User: Here are the two sequences I want to understand. What is the site like at the start?
Target, a replication protein from Bacillaceae (possibly one domain of it): MAKYRMIQTNFWTNPIVSEEMTPEDKYFFLYLLTNPHTTQIGIYRITKKQMAFDTGYSIETIHSLMDRMDRHHDVIRYNPDTRELAIKNWGKYNLHKGGKPINDCIISELQEVQDTSLIPYI
Starting binder, an 87-residue minibinder: QLSKEEEEEEIRKVIKEVRELLKEVKKKIEEVDDIEELKRIDERLERYLKRVEELLEKDGDDEELQRAGIRLYMYLIVVKSKIRKAA

Modelled complex:
Amino acid sequence: MAKYRMIQTNFWTNPIVSEEMTPEDKYFFLYLLTNPHTTQIGIYRITKKQMAFDTGYSIETIHSLMDRMDRHHDVIRYNPDTRELAIKNWGKYNLHKGGKPINDCIISELQEVQDTSLIPYI
Amino acid sequence: QLSKEEEEEEIRKVIKEVRELLKEVKKKIEEVDDIEELKRIDERLERYLKRVEELLEKDGDDEELQRAGIRLYMYLIVVKSKIRKAA
Repeated sequence: MAKYRMIQTNFWTNPIVSEEMTPEDKYFFLYLLTNPHTTQIGIYRITKKQMAFDTGYSIETIHSLMDRMDRHHDVIRYNPDTRELAIKNWGKYNLHKGGKPINDCIISELQEVQDTSLIPYI
Repeated sequence: QLSKEEEEEEIRKVIKEVRELLKEVKKKIEEVDDIEELKRIDERLERYLKRVEELLEKDGDDEELQRAGIRLYMYLIVVKSKIRKAA
């Protein structure tokens, strides 16, 4: 069954995205928000090699883009030991306020997080 | 039975208290290593989670209350992980 991930249009009006990100930064950030490894909670496991394969960038370019996302733009956190990526403020952008009881999925995903220090950032 | 207005006031009060607690916990959590302080934080988070779950039984569709419960659970995972590492 096909899986999808919606992006709010205010992605484009976020000042970091609109004023500070290069076109390459924007493409890569959109990739991180929408790839098949994403989860409901915004913490997911992915290798830099998988990022390179998915995007068509070299591994060296992925290292540079990841460093820009983490240290320069401050929009993600990445634990290279557990291979876990957290999208900062994910709940603000991607959790709907629809009130449906999706708590079991959210709780199950939270329980699988290895680096729990990532949890405060989502 | 209290009125729906009184229930709404209680819900808003609890949500506000949870937000303040989570703001405090977020500031402390990276720096706190004392296991007794971590256990006290755990106990406060547990008390509020039980209270939020009680209120959700009455008004399960309140979105702010649901989010408060999820955030309490998120920080309980963090605190319990730190307690295990400190033990």

Expert: The binder is a three-helix protein, and its third helix does most of the work. In the starting model, binder residues I70, Y73, M74, I77 and V78 meet a greasy patch on the target formed by I106, I107, L110, I119 and I122. Around it, binder Y75 touches target P120, S81 hydrogen-bonds to T116, Y73 hydrogen-bonds to Q111, and E63 lies against K97. From the first helix, E30 hydrogen-bonds to Y121. Structures and effects alike are computed, the effects from scores of the modelled interface; no experiment stands behind them.

User: Take Y75S with S81R, both on the third helix. What happens?

Expert: Predicted affinity falls, so the starting design stays the reference. Y75 covers P120 and S81 bonds to T116, but the model places neither replacement reliably. Serine is too small to replace tyrosine's broad contact, and arginine is much bulkier than the serine it replaces; either could plausibly contribute.

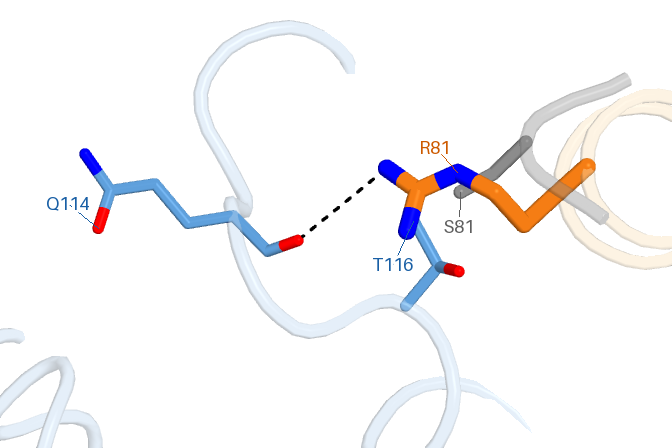
Close-up of S81R, with the old side chain gray, the new one orange and the target's Q114 and T116 blue. These views use one predicted model apiece and draw its polar contacts as dashes; the text counts only contacts that most of the models share.

User: And K26L with E30K, on the first helix?

Expert: This variant comes out behind in the prediction, and the reference is unchanged. Residue 26 only grazes P120, as lysine or as leucine. E30 loses its hydrogen bond to Y121 when it becomes lysine, and Y75 also loses P120. The reversed charge at 30 is a likely contributor, though the pair was not separated.

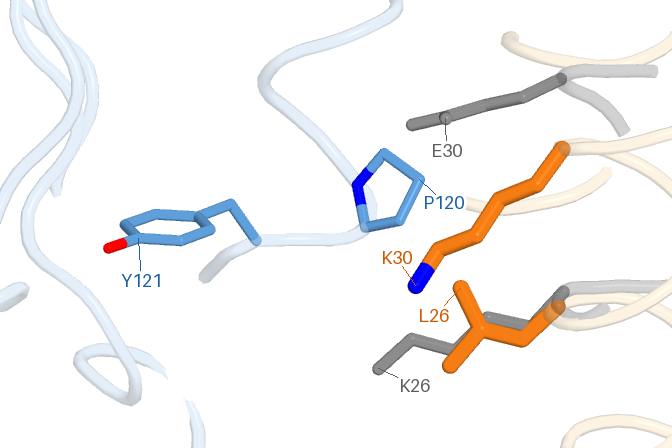
Close-up of K26L and E30K beside the target's P120 and Y121.

User: What about D61N, in the loop before the third helix, plus R67Y on that helix?

Expert: Predicted affinity rises, and both substitutions carry forward into a new reference. Residue 61 has no steady target contact before or after. R67 had none either, but Y67 lies against G91, L95 and H96 and hydrogen-bonds to the backbone of G91. An aromatic ring with a hydroxyl probably suits this mixed surface, although D61N may also matter.

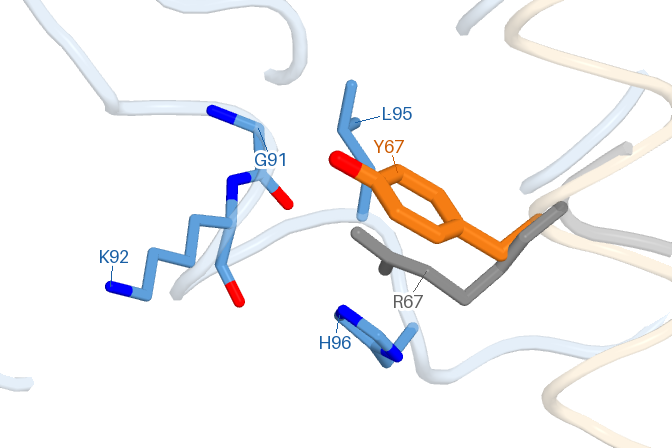
Close-up of R67Y with the target's G91, K92, L95 and H96.

User: On that reference, try Y75I and V78L.

Expert: The modelled interaction gets much weaker, so neither is kept. I75 loses P120 altogether. L78 holds P120 but exchanges I119 for T116, while Y67 loses G91. Q66 gains a hydrogen bond to the backbone of G98, which evidently doesn't compensate. Isoleucine lacks tyrosine's flat ring, which may be what P120 favors.

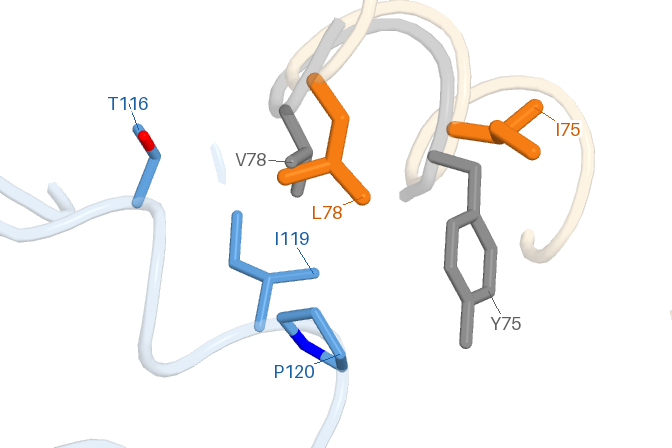
Close-up of Y75I and V78L near the target's T116, I119 and P120.

User: Next, Q66R and S81N?

Expert: The pair is predicted to be neutral, and the reference stands. Q66 only grazes G98 and N103; R66 contacts both more fully and hydrogen-bonds to the backbone of G98. N81 keeps serine's hydrogen bond and contact with T116. The contacts don't show why the extra reach of arginine brings no gain.

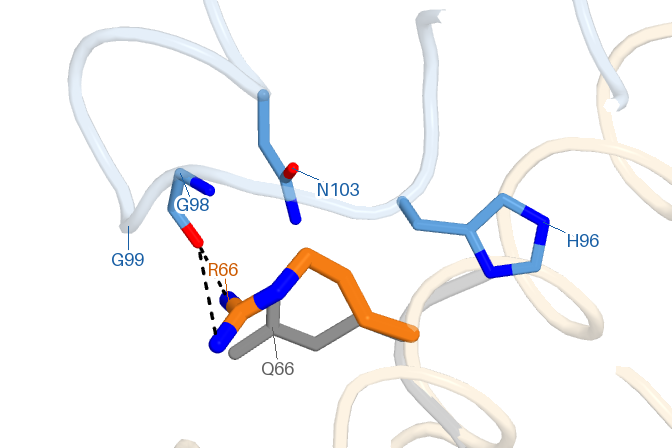
Close-up of Q66R with the target's H96, G98, G99 and N103.

User: How about L22V on the first helix and A87Q at the very end of the chain?

Expert: Predicted affinity increases, and both substitutions join the reference. Neither position touches the target steadily, before or after. Elsewhere, Y73 gains contact with Q111 while Y67 gives up G91. Those shifts don't clearly explain the gain, and the two substitutions can't be told apart.

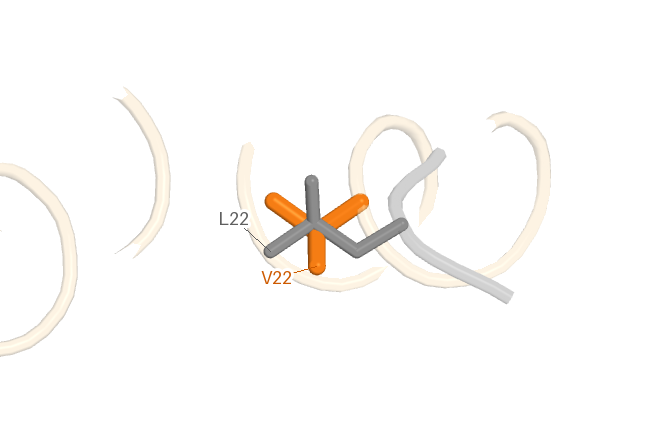
Close-up of L22V, where no target residue is close enough to be drawn.

User: Now E63Q and M74F, both on the third helix.

Expert: This one falls far behind in the prediction and is dropped. Q63 grazes H96 just as E63 does. F74 keeps methionine's contacts with L110, I119 and I122 and even adds L95, but Y73 loses its contact with Q111 and I77 loses T116. A stiff ring may fit this pocket less easily than flexible methionine, so more contacts needn't mean a better fit.

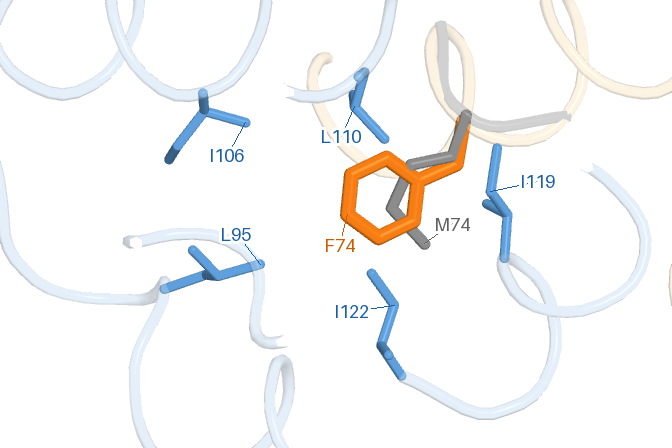
Close-up of M74F among the target's L95, I106, L110, I119 and I122.

User: What do E63I and V78A do?

Expert: They are predicted to be strongly deleterious together, so the reference remains. I63 makes a fuller contact with H96 than E63 does, and Q66 gains a hydrogen bond to the backbone of G99. Against that, A78 keeps P120 but loses I119, and Y73 loses contact with Q111. Alanine's small side chain probably leaves the greasy surface less well covered.

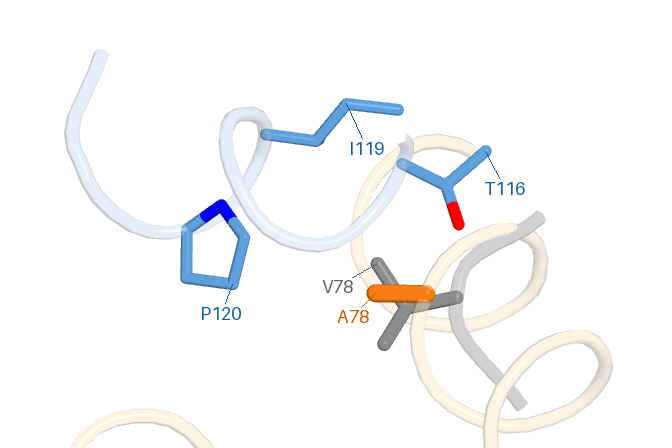
Close-up of V78A with the target's T116, I119 and P120.

User: And Y73L with Y75H?

Expert: Predicted affinity drops sharply, and the reference is kept. Y73 touches I107, L110 and Q111 and hydrogen-bonds to Q111; L73 retains only I107. H75 has no steady contact where Y75 covered P120. Leucine has no polar group for Q111, a plausible part of the loss, but the variant changes both tyrosines at once.

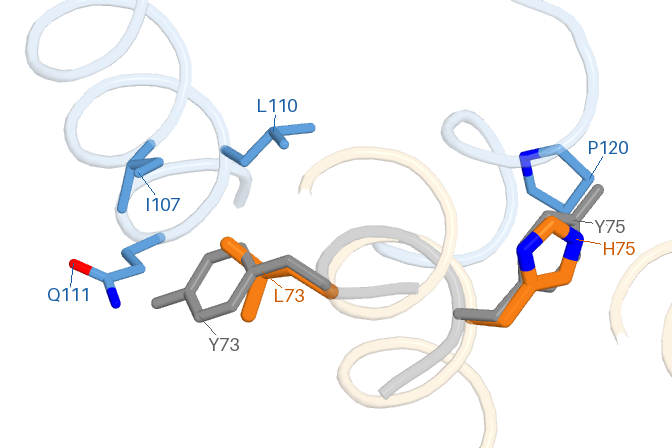
Close-up of Y73L and Y75H with the target's I107, L110, Q111 and P120.

User: Suppose Y67F is paired with M74W.

Expert: The modelled interaction becomes far weaker, and neither is retained. Y67 had rested on L95 and H96, and M74 on L110, I119 and I122, yet the model can't settle either new side chain. Tryptophan is much larger than methionine and may not fit, while Y67F removes just a hydroxyl; their shares remain unknown.

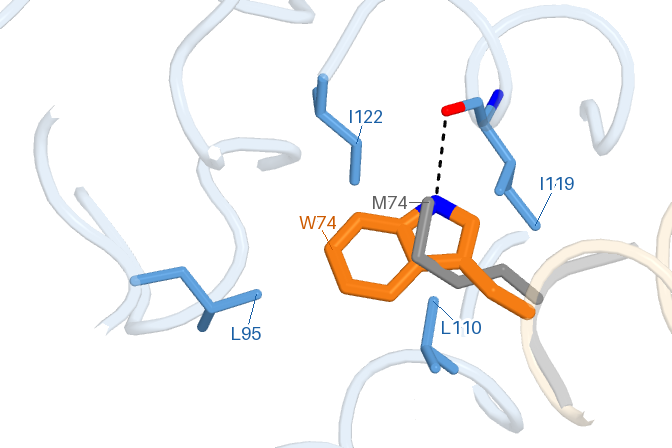
Close-up of M74W with the target's L95, L110, I119 and I122.

User: What about Q1H and E5K, near the start of the chain?

Expert: Predicted affinity is essentially unchanged, so the reference stays as it is. Neither residue has a steady target contact in either version. That fits the neutral result: even reversing the charge at position 5 has little to act on directly.

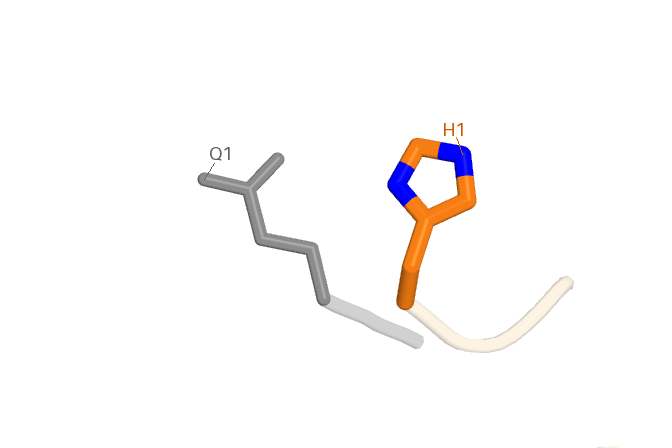
Close-up of Q1H, with no target residue close enough to be drawn.

User: Then K26E on the first helix and Y73H on the third?

Expert: Also predicted to be neutral, and not adopted. E26 grazes P120 as K26 does. H73 keeps I107 but loses L110 and both the contact and the hydrogen bond with Q111. I77 picks up contact with Q111, which may offset part of that. Histidine, still a polar ring, is paired here with a much milder result than leucine was.

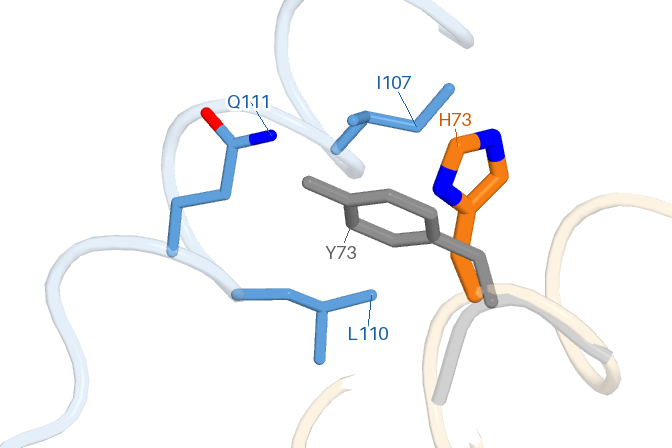
Close-up of Y73H with the target's I107, L110 and Q111.

User: Consider E63D and V78I.

Expert: This variant comes out behind in the prediction, leaving the reference in place. D63 still grazes H96 and now K97 too. I78 keeps I119 and P120 and adds T116. On contacts alone that looks like a gain, so they don't explain the decline; isoleucine's extra bulk could be a strain.

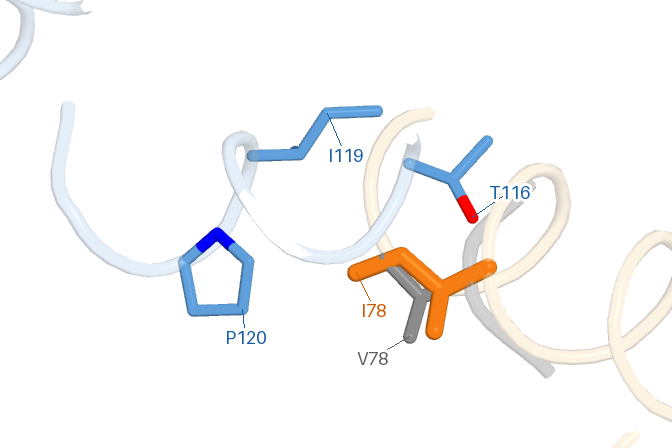
Close-up of V78I with the target's T116, I119 and P120.

User: V78L again, this time with S81H?

Expert: Predicted affinity falls steeply, and the reference holds. L78 again exchanges I119 for T116 while keeping P120. H81 still touches T116 but loses the hydrogen bond, which N81 had preserved in a neutral variant. Q66 gains contact with N103. The bulkier ring at 81 may suit the spot poorly, but V78L could be equally responsible.

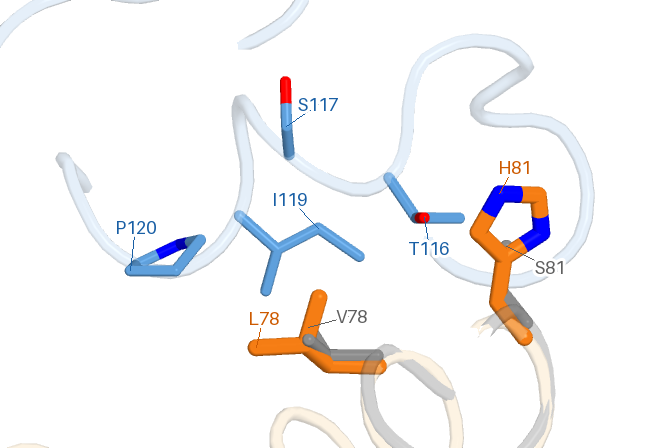
Close-up of V78L and S81H with the target's T116, S117, I119 and P120.

User: What if two glycines change, G60E in the loop and G69R on the third helix?

Expert: Predicted affinity rises, and both become part of the reference. Neither glycine had a steady target contact. E60 now lies against K100, and R69 forms a salt bridge with D104 and touches I107. Nearby, N61 gains contact with G99 and a hydrogen bond to the backbone of K100, and E63 reaches G98. Q66 loses a hydrogen bond to N103, and Y73 loses L110. Opposite charges at both new contacts offer a sensible reason for the gain.

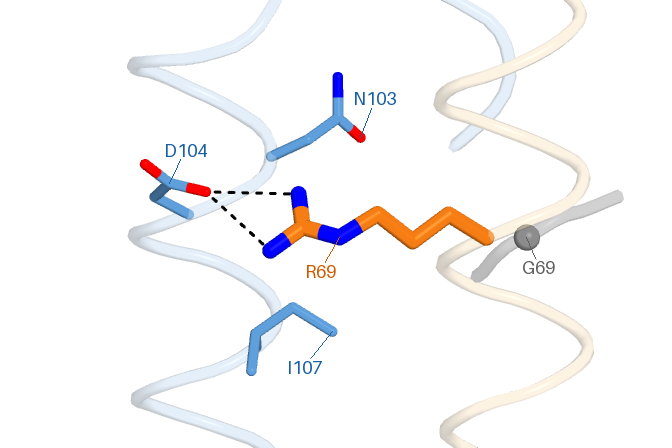
Close-up of G69R with the target's N103, D104 and I107.

User: On this reference, I70N and M74F?

Expert: The pair is predicted to be severely deleterious, so it isn't carried forward. I70 sits on N103, I106 and I107; N70 gives those up for a hydrogen bond to the backbone of L95. F74 keeps methionine's contacts and adds I41 and L95. Meanwhile E60 loses K100, and N61 loses both G99 and K100. Putting a polar side chain where I70 met two isoleucines is a likely cost.

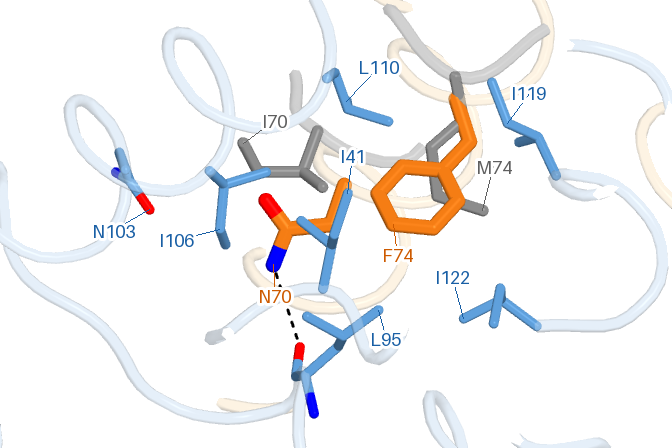
Close-up of I70N and M74F with the target's I41, L95, N103, I106, L110, I119 and I122.

User: How do E63D and Y67L fare?

Expert: Predicted affinity decreases, and the reference is unchanged. Y67 touches L95 and H96 and hydrogen-bonds to H96; L67 has no steady contact. D63 moves from G98 to K97, and E64 gains a salt bridge with K97, but N61 and Q66 both lose G99. Leucine offers neither ring nor hydroxyl, which probably hurts at 67.

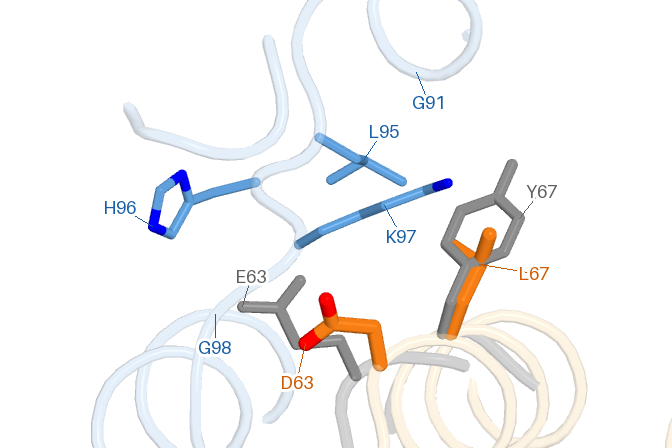
Close-up of E63D and Y67L with the target's G91, L95, H96, K97 and G98.

User: And N61H with Q66N?

Expert: This variant is predicted to be deleterious, so both are left out. H61 loses the contact with G99 and the hydrogen bond to the backbone of K100. N66 keeps N103 but not G99, perhaps because asparagine is shorter than glutamine. E63 also loses G98, and I70 loses I107.

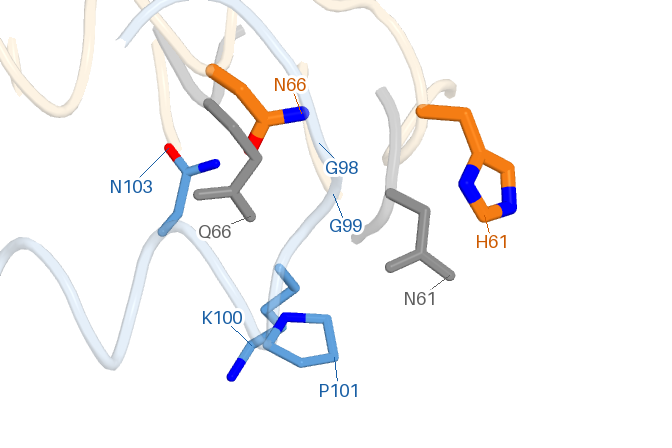
Close-up of N61H and Q66N with the target's G98, G99, K100, P101 and N103.

User: Which design is best overall, then?

Expert: The reference from the G60E and G69R variant, which also carries D61N, R67Y, L22V and A87Q. It comes out far ahead of the starting design in the prediction.
Final binder: QLSKEEEEEEIRKVIKEVRELVKEVKKKIEEVDDIEELKRIDERLERYLKRVEELLEKDENDEELQYARIRLYMYLIVVKSKIRKAQ

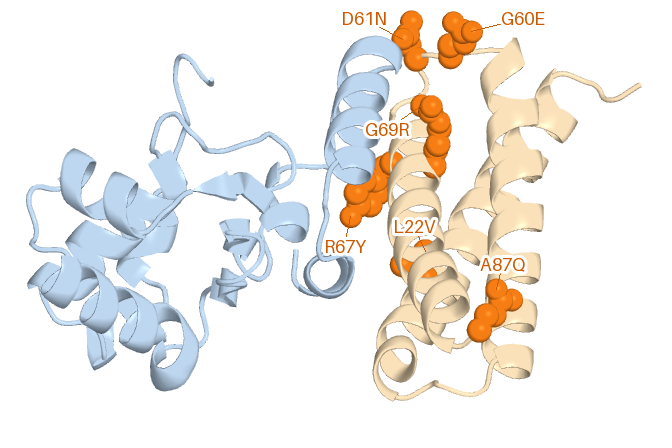
The whole final complex, target pale blue and binder pale orange, with the side chains that differ from the start as orange spheres.

User: So what does this target want from a binder?

Expert: The predictions favor a third helix with a greasy stripe: I70, M74, I77 and V78 against I106, I107, L110, I119 and I122. Methionine looks best at 74, since every variant with phenylalanine or tryptophan there falls far behind. Valine at 78 is never bettered by alanine, leucine or isoleucine, though each came with a partner. I70 should probably stay greasy.

Around the stripe, tyrosine at 67 suits L95 and H96, and tyrosine at 75 suits P120; each replacement tried at 75 sat in a losing pair. Position 73 seems more forgiving, as histidine appeared in a neutral pair but leucine in a poor one. At 81, a small polar residue that bonds to T116 is favored: serine or asparagine, rather than arginine or histidine.

At the near end, the predictions favor acidic E60 by K100, N61 by G99 and K100, and basic R69 by D104. Glutamine at 66 is sound, and arginine there looks tolerable. E63 has no better substitute among those tried, but its own role is unproven.

Avoid losing the rings at 67 and 75, putting polar groups into the greasy stripe, or judging by contact alone: F74 gained contacts and still came with large predicted losses. L22V and A87Q show the converse, a predicted gain with no direct contact to explain it.